# Fitting a minibinder to a bacterial O-methyltransferase

A loop tryptophan is the most distinctive residue of this site, a broad aromatic surface among charged, polar and other hydrophobic side chains. It belongs to the target, a bacterial O-methyltransferase domain-containing protein. Every structure and binding outcome here comes from computation rather than experiment.

Target sequence: MGKNLEINSELEKYIEDLSYNLHPIQQEIIKYNNSLGDIKRMQISVSQCHFLHLITRVSKIKSVLEIGTFTGLSTLSIALALPDDGNLIALDKNESTNNVAMDFFKKANQEKKIKTIIKPALDSLNELKKNNKIFDMVFIDADKENYKNYYDNSLDLINKDGLIIVDNVLWHGEVVDKTKNDKLTNAIRDFNFYVKNDKKTEQIILPLGDGFMVCRKL

Starting binder, 67 residues: DEDEALDDLLDFLSNYDLDDDDEVVAAFKAAFARNGNSEEFRRVVGFFWDSFTPETRKRIEEFMARQ

Modelled complex:
């Protein structure tokens, strides 16, 4: 009989303190996001930054697609792990936050690896497919309503053994709360079930932050 | 409460296609009713303003003009 460990704020801090320090520019991004008030909720956790960096390096990933950029915290975690000849395409529709992110990328000397595309992500995905773009990894951290569409398009943009990572698949724990029947919670439940039954990937869920679903294309 | 209502608005605006004007305007009105025109409320709405349809922006402006 096992008991799940609850990760409270004290354990979260213990984990962060015993992990490597984020790049100084990533610390500036976090400080900037704190100045945005409630909107800072859109950024990923420090531990999720550590994971994205580590998996990128260990898997020797050279090309990445990111769907959902915000102010660039996750983008920079991945870019810092890419080799000098690596590349990252970052999608977002918000020009204001993209301009902020680009300034941070330049300060970190990562701008030559990063290309941003500002328009609806499904349009960008269609163009990438038409241009026969292939990536080693796709990170999905955008509007939850479109997760299935982003996942399906990403499968066409990676080869066998390529990775798809999806944020927020546990949705504050509401996915197991039978009293929550709103559109977003149901969209995430449906997405999780869809991926579970998809024979094109093998998949796990990591209880890191609000949950990372990690899929390997078969 | 006020923080929960603002968090619900932020979750809706950041995770949903904003092409259903009725749903977006309803979410705006619900958050306004609980938060008023607070600085935090304006910051959230302002952040997403360019993502709204012109019809949504028009309806929000008309609502705010009446208070």
């Amino acid at each position: 009989m096992g008991k799940n460990l609850e990760i409270n704020s004290e354990l979260e801090k213990y984990i962060e303190d015993l992990s490597y320090n984020l790049h100084p520019i990533q610390q500036e991004i976090i400080k900037y996001n704190n100045s945005l008030g409630d909107i800072k909720r859109m950024q990923i956790s420090v531990s999720q930054c550590h994971f994205l960096h580590l998996i990128t390096r260990v898997s020797k990933i050279k090309s990445v697609l990111e769907i959902g950029t915000f102010t660039g915290l996750s983008t920079l975690s991945i870019a810092l792990a890419l080799p000098d000849d690596g590349n990252l395409i970052a999608l977002d529709k918000n020009e204001s936050t993209n301009n902020v992110a680009m300034d941070f990328f330049k300060k970190a000397n990562q701008e030559k690896k990063i290309k941003t595309i500002i328009k609806p992500a499904l349009d960008s995905l269609n163009e990438l497919k038409k241009n026969n773009k292939i990536f080693d990894m796709v990170f999905i951290d955008a509007d939850k309503e479109n997760y299935k569409n982003y996942y399906d398009n990403s499968l066409d943009l990676i080869n066998k053994d390529g990775l798809i990572i999806v944020d927020n698949v546990l949705w504050h724990g509401e996915v197991v709360d039978k009293t929550k029947n709103d559109k977003l919670t149901n969209a995430i439940r449906d997405f999780n079930f869809y991926v579970k039954n998809d024979k094109k990937t093998e998949q796990i869920i990591l209880p890191l932050g609000d949950g990372f679903m990690v899929c390997r294309k078969l | 409460d006020e923080d929960e209502a603002l968090d619900d608005l932020l979750d809706f605006l950041s995770n949903y296609d904003l092409d259903d004007d009725d749903e977006v305007v309803a979410a705006f009105k619900a958050a306004f009713a609980r938060n008023g025109n607070s600085e935090e409320f304006r910051r959230v709405v302002g952040f997403f303003w360019d993502s709204f349809t012109p019809e949504t922006r028009k309806r929000i402006e008309e609502f705010m003009a009446r208070q």

The binder's first helix lies against target R41, K144 and W171, its second reaches target K183, and its third sets F47 against target I39, M42, F70 and T97. Each step mutates the running best, initially the starting binder, and only improvements are carried forward.

## Step 1

The L10->F and N15->K variant loses to the running best on predicted affinity. Binder L10 normally rests on target D38, I39 and R41, while binder N15 hydrogen-bonds to target K144. The variant cannot be placed reliably, so crowding by phenylalanine and repulsion between lysines are only possible explanations.

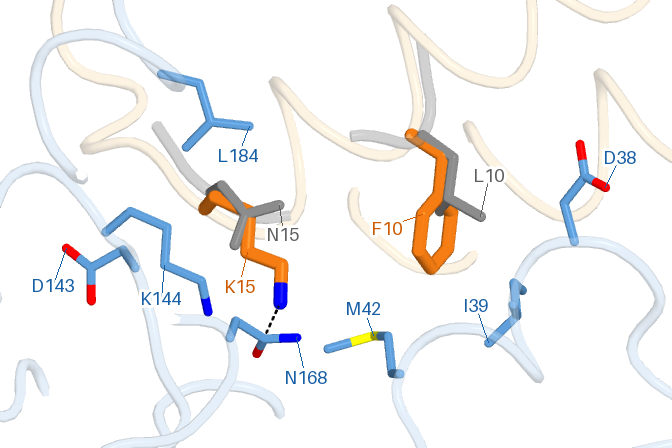
N15->K and L10->F near target D38, I39, K144 and L184, with old side chains gray, new ones orange and target residues blue. Throughout, dashed lines are the polar contacts of just the one model drawn; some don't hold up in repeat predictions, and the text doesn't count them.

## Step 2

With N15->H and Y16->A, modelled association is on par with the running best, which stays. Histidine preserves hydrogen bonding to target K144 and adds packing against target W171, while alanine gives up the tyrosine's packing on target E145 and K183. Gain and loss may cancel.

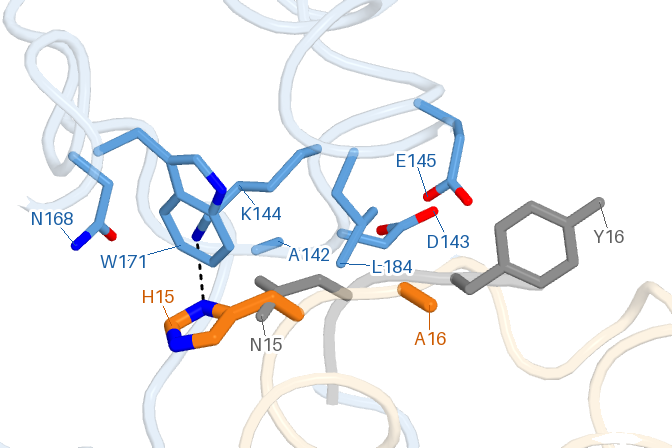
N15->H and Y16->A beside target K144, E145, W171 and L184.

## Step 3

The E40->R and S51->E variant is predicted to bind far more strongly and becomes the running best. Both mutations lie in helix 3. Arginine turns a like-charge encounter with target D38 into a salt bridge. Glutamate bridges to target K93, which serine only grazes, and hydrogen-bonds to target N94. Charge matching probably explains the gain, though this step cannot divide the credit.

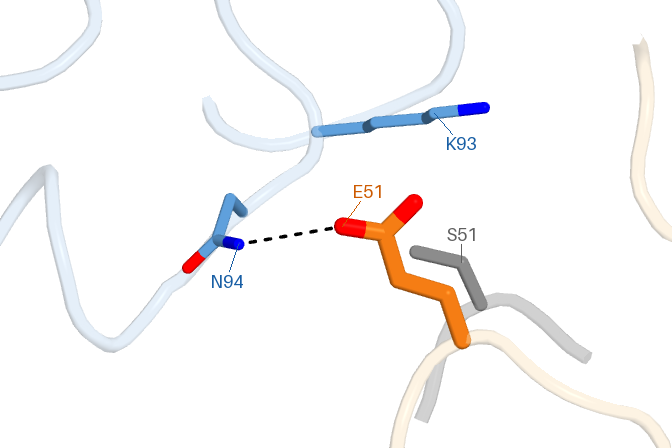
S51->E beside target K93 and N94.

## Step 4

Together, D11->Y and S14->K severely impair predicted binding, and no dependable complex emerges. Tyrosine removes helix 1's salt bridge from D11 to target R41, and lysine replaces a small serine close to target M42 and D143. Lost charge pairing and added bulk are plausible causes.

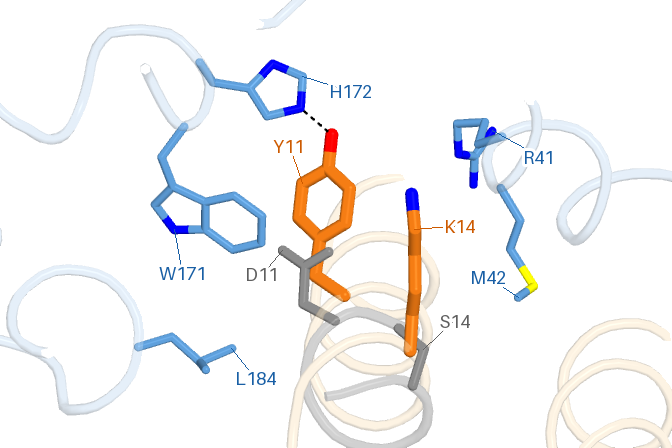
D11->Y and S14->K near target R41, M42, W171 and H172.

## Step 5

The variant with L10->G, N15->R, R40->Q and R43->F, set against the running best, is a much weaker predicted binder. Its placement is uncertain. Glycine lacks the leucine side chain that covers target I39, R41 and M42, arginine brings positive charge toward target K144, and glutamine cannot form a salt bridge with target D38. Phenylalanine's ring cannot hydrogen-bond to the backbone of target S35. Any of these could contribute.

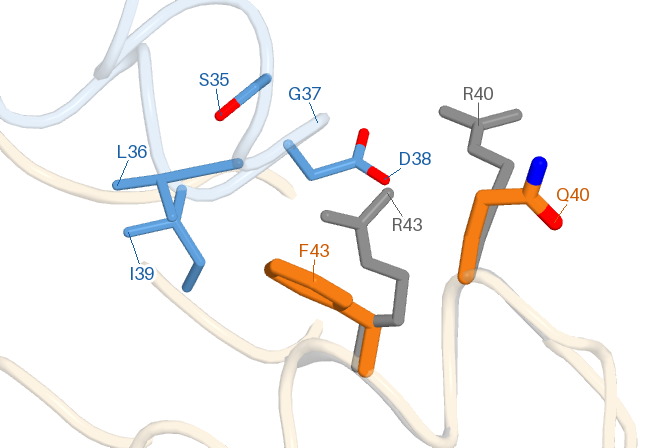
R43->F and R40->Q, laid onto the earlier design's pose, near target S35, L36 and D38.

## Step 6

Computationally, the binder carrying S14->T and F48->H binds less favorably than the running best. Threonine packs against target M42, but histidine loses the phenylalanine's light contact with target I39 and M42. Nearby in helix 3, binder E51 loses its salt bridge to target K93, which may outweigh the new packing.

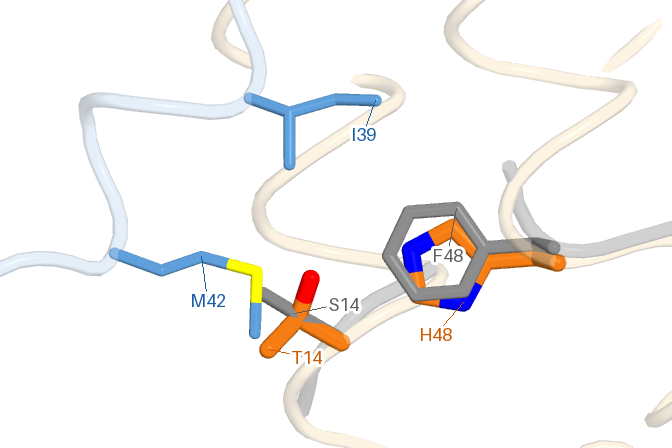
S14->T and F48->H beside target I39 and M42.

## Step 7

The S14->L and E51->A variant loses heavily to the running best on predicted affinity. Leucine settles against target M42, while alanine gives up both the salt bridge to target K93 and the hydrogen bond to target N94. As in step 6, extra packing at binder position 14 apparently fails to offset a weakened helix 3 contact.

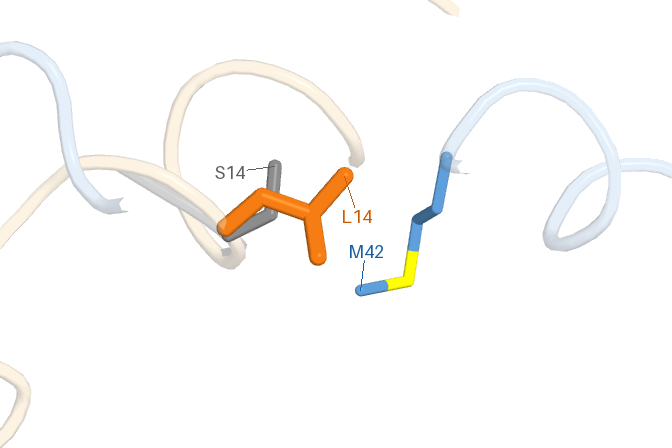
S14->L beside target M42.

## Step 8

For the binder carrying L6->Y and D7->Q, modelled association is disfavored relative to the running best. Early in helix 1, tyrosine gains packing and a hydrogen bond with target D38. Glutamine still hydrogen-bonds to target R41 but lacks the aspartate's salt bridge. That loss may matter, as may the packing lost at target I39 and W171.

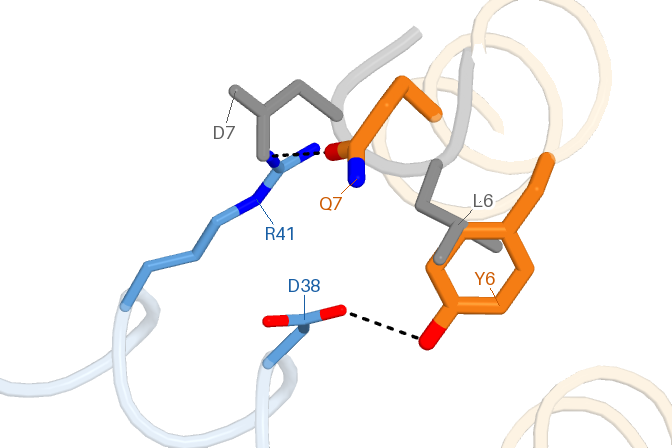
D7->Q and L6->Y beside target D38 and R41.

## Step 9

The Y16->S and N35->T variant is expected to be the stronger binder and becomes the running best. In the binder's loop, serine gives up the tyrosine's contacts with target K183 and L184 and only brushes target K93 and E145. Binder position 35, in helix 2, has no lasting contact before or after. The contacts do not explain this gain.

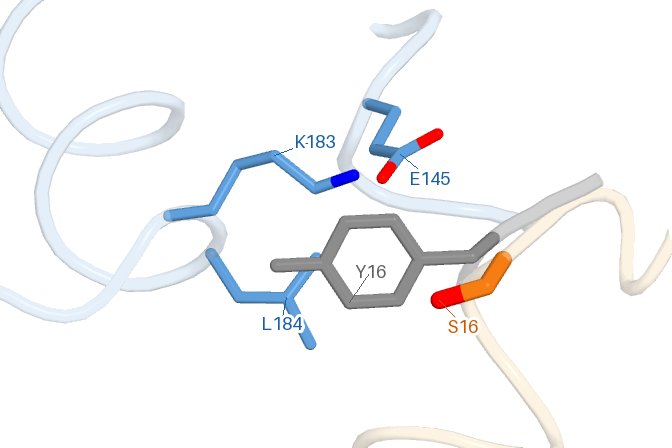
Y16->S near target E145, K183 and L184.

## Step 10

Together, L6->Y, F12->N, D17->K and R43->K impair predicted binding. Tyrosine keeps the packing on target D38, binder position 12 stays marginal to target L184, and binder K43 retains the hydrogen bond to the backbone of target S35. Replacing the loop's D17 even removes a like charge near target D143 and E145, so the contacts offer no clear cause.

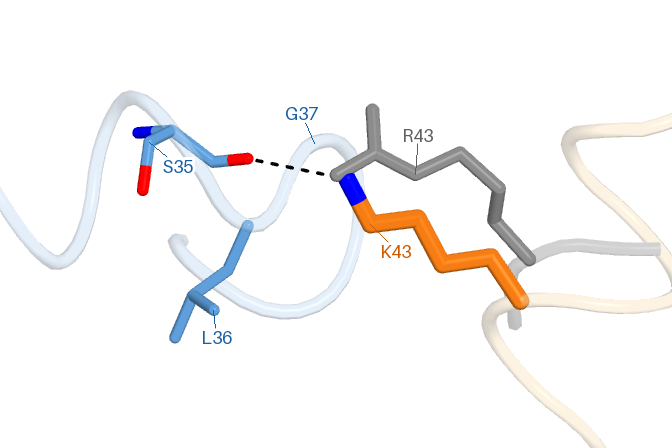
R43->K beside target S35, L36 and G37.

## Step 11

The F12->S and E51->W variant, set against the running best, is a weaker predicted binder. Tryptophan packs against and hydrogen-bonds to target N94 but forfeits the salt bridge to target K93. Serine loses a faint contact with target L184. The missing charge is a plausible cause, although removing phenylalanine could also unsettle helix 1.

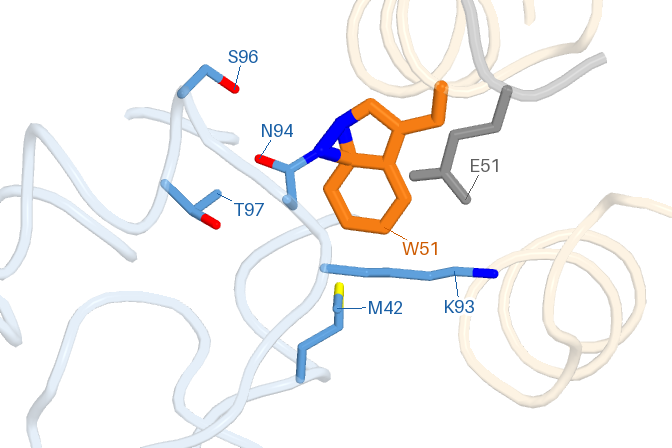
E51->W near target K93, N94 and T97.

## Step 12

Computationally, the binder carrying L6->S and N15->S binds far less favorably than the running best. Binder position 6 no longer leans on target D38. Binder S15 makes backbone hydrogen bonds with target K144 and E145 but loses the asparagine's side-chain bonding to that lysine. The serines may be too short to do the same work.

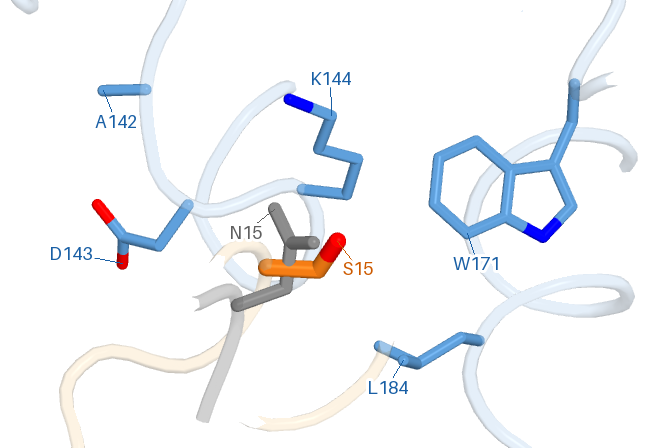
N15->S near target K144, W171 and L184.

## Step 13

The variant with D11->H, N15->M, E23->D and R40->Q loses heavily on predicted affinity and has no trustworthy bound arrangement. In the running best, binder D11, E23 and R40 form salt bridges with target R41, K183 and D38 respectively, and binder N15 hydrogen-bonds to target K144. Disturbing polar contacts on every helix at once probably costs too much.

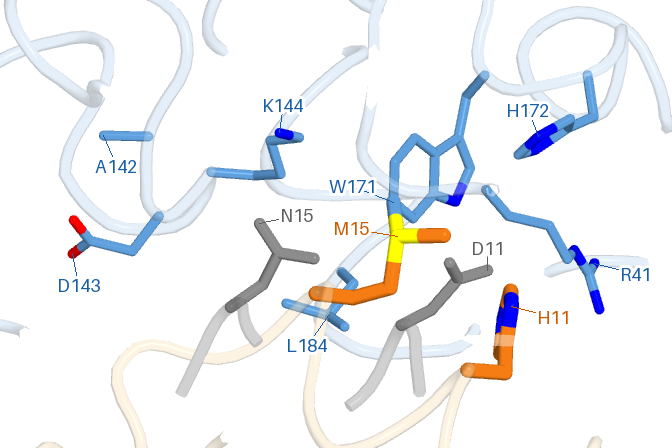
N15->M and D11->H near target R41, K144, W171 and H172.

## Step 14

With R40->Y and E51->Y, modelled association is strongly disfavored relative to the running best. Binder Y40 hydrogen-bonds to and lies against target D38, and binder Y51 rests on target K93 and N94. Both salt bridges are gone, however, which suggests that these target residues reward opposite charge more than contact alone.

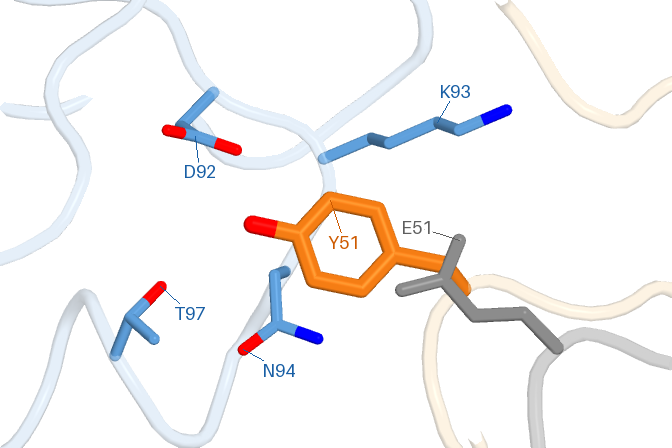
E51->Y near target K93, N94 and T97.

## Step 15

The R40->E and F47->I variant is expected to bind more weakly than the running best. Glutamate trades the salt bridge with target D38 for the original like-charge pairing. Isoleucine keeps contact with target I39 and gains a backbone hydrogen bond to target N94, but loses the ring's packing on target T97. Either mutation could be responsible.

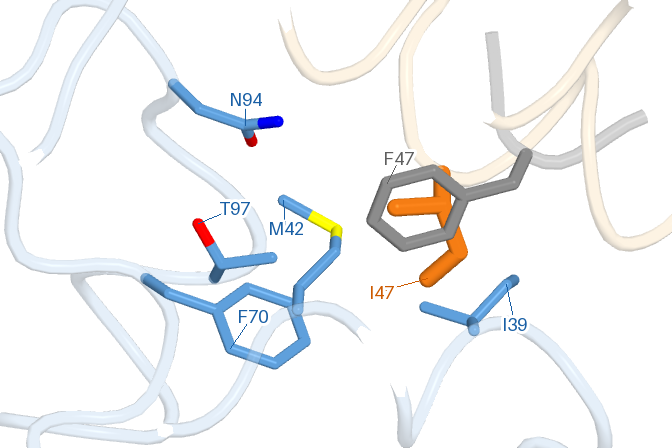
F47->I among target I39, M42, F70, N94 and T97.

## Step 16

Together, L6->I, F28->V, V44->I and W49->F improve predicted binding, and all are carried forward. Binder I6 still rests on target D38, binder I44 touches target I39 more lightly than valine does, and binder positions 28 and 49 make no sustained contact. Elsewhere, binder L10 gains packing on target D38, binder N15 gains packing on target W171, and the backbone of binder D17 bonds to target K93. Repacking within the binder may seat it better.

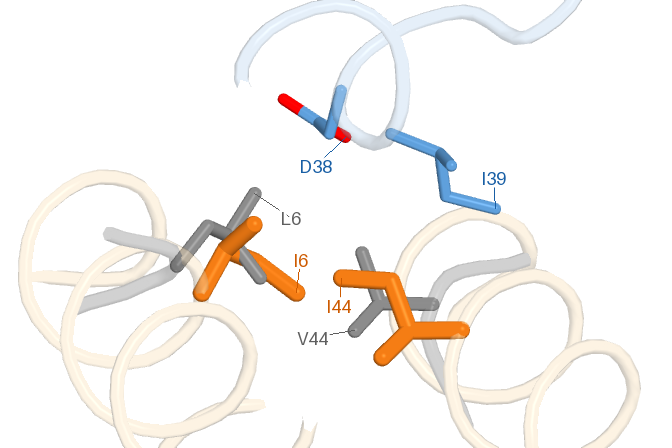
V44->I and L6->I beside target D38 and I39.

## Step 17

The S16->A and R43->A variant, set against the running best, is a weaker predicted binder. Binder position 16 remains peripheral, while binder position 43 loses its hydrogen bond to the backbone of target S35. Binder D17 also loses its backbone bond to target K93 and its packing on target D143, so the cost may arise in helix 3, the loop or both.

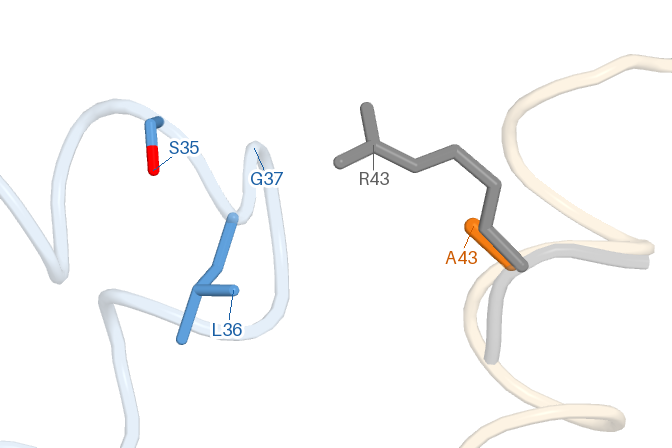
R43->A beside target S35, L36 and G37.

## The resulting design

The overall best comes from step 16. It carries L6->I, Y16->S, F28->V, N35->T, E40->R, V44->I, W49->F and S51->E, and is predicted to bind far better than the start, with a confidently modelled interface.

Final sequence: DEDEAIDDLLDFLSNSDLDDDDEVVAAVKAAFARTGNSERFRRIVGFFFDEFTPETRKRIEEFMARQ

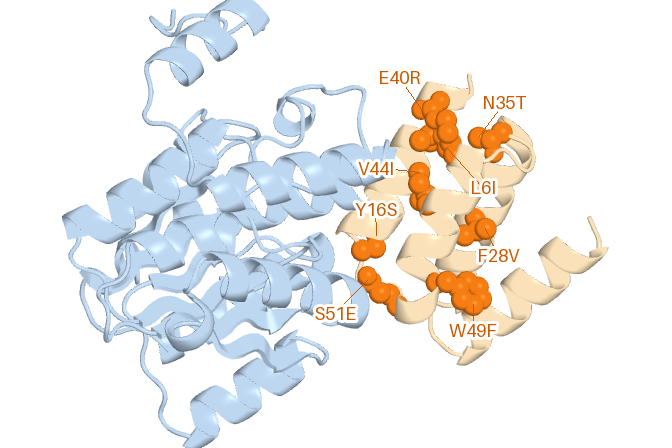
The final complex, with the target pale blue, the binder pale orange and side chains that differ from the start as orange spheres.

## What this target wants

The predictions chiefly favor complementary charge. In binder helix 3, that means arginine at 40 for target D38 and glutamate at 51 beside target K93 and N94, although the final model shows this glutamate packing and hydrogen-bonding without a salt bridge. The best design also keeps acids at binder positions 7 and 11 for target R41, and at 23 for target K183.

Binder position 15 appears to suit a side chain that hydrogen-bonds to target K144, such as asparagine or histidine, and binder R43 supplies a bond to the backbone of target S35. Hydrophobic binder residues I6, L10, F47 and F48 cover the surface around target D38, I39, M42 and F70, with small serines retained at binder positions 14 and 16.

The predictions disfavor variants that neutralize or reverse the paired charges, even when aromatic replacements add contact, as well as those that enlarge binder position 14 or strip the hydrophobic side chains from binder positions 6 and 10. Because every step combines mutations, these preferences for individual positions remain inferences.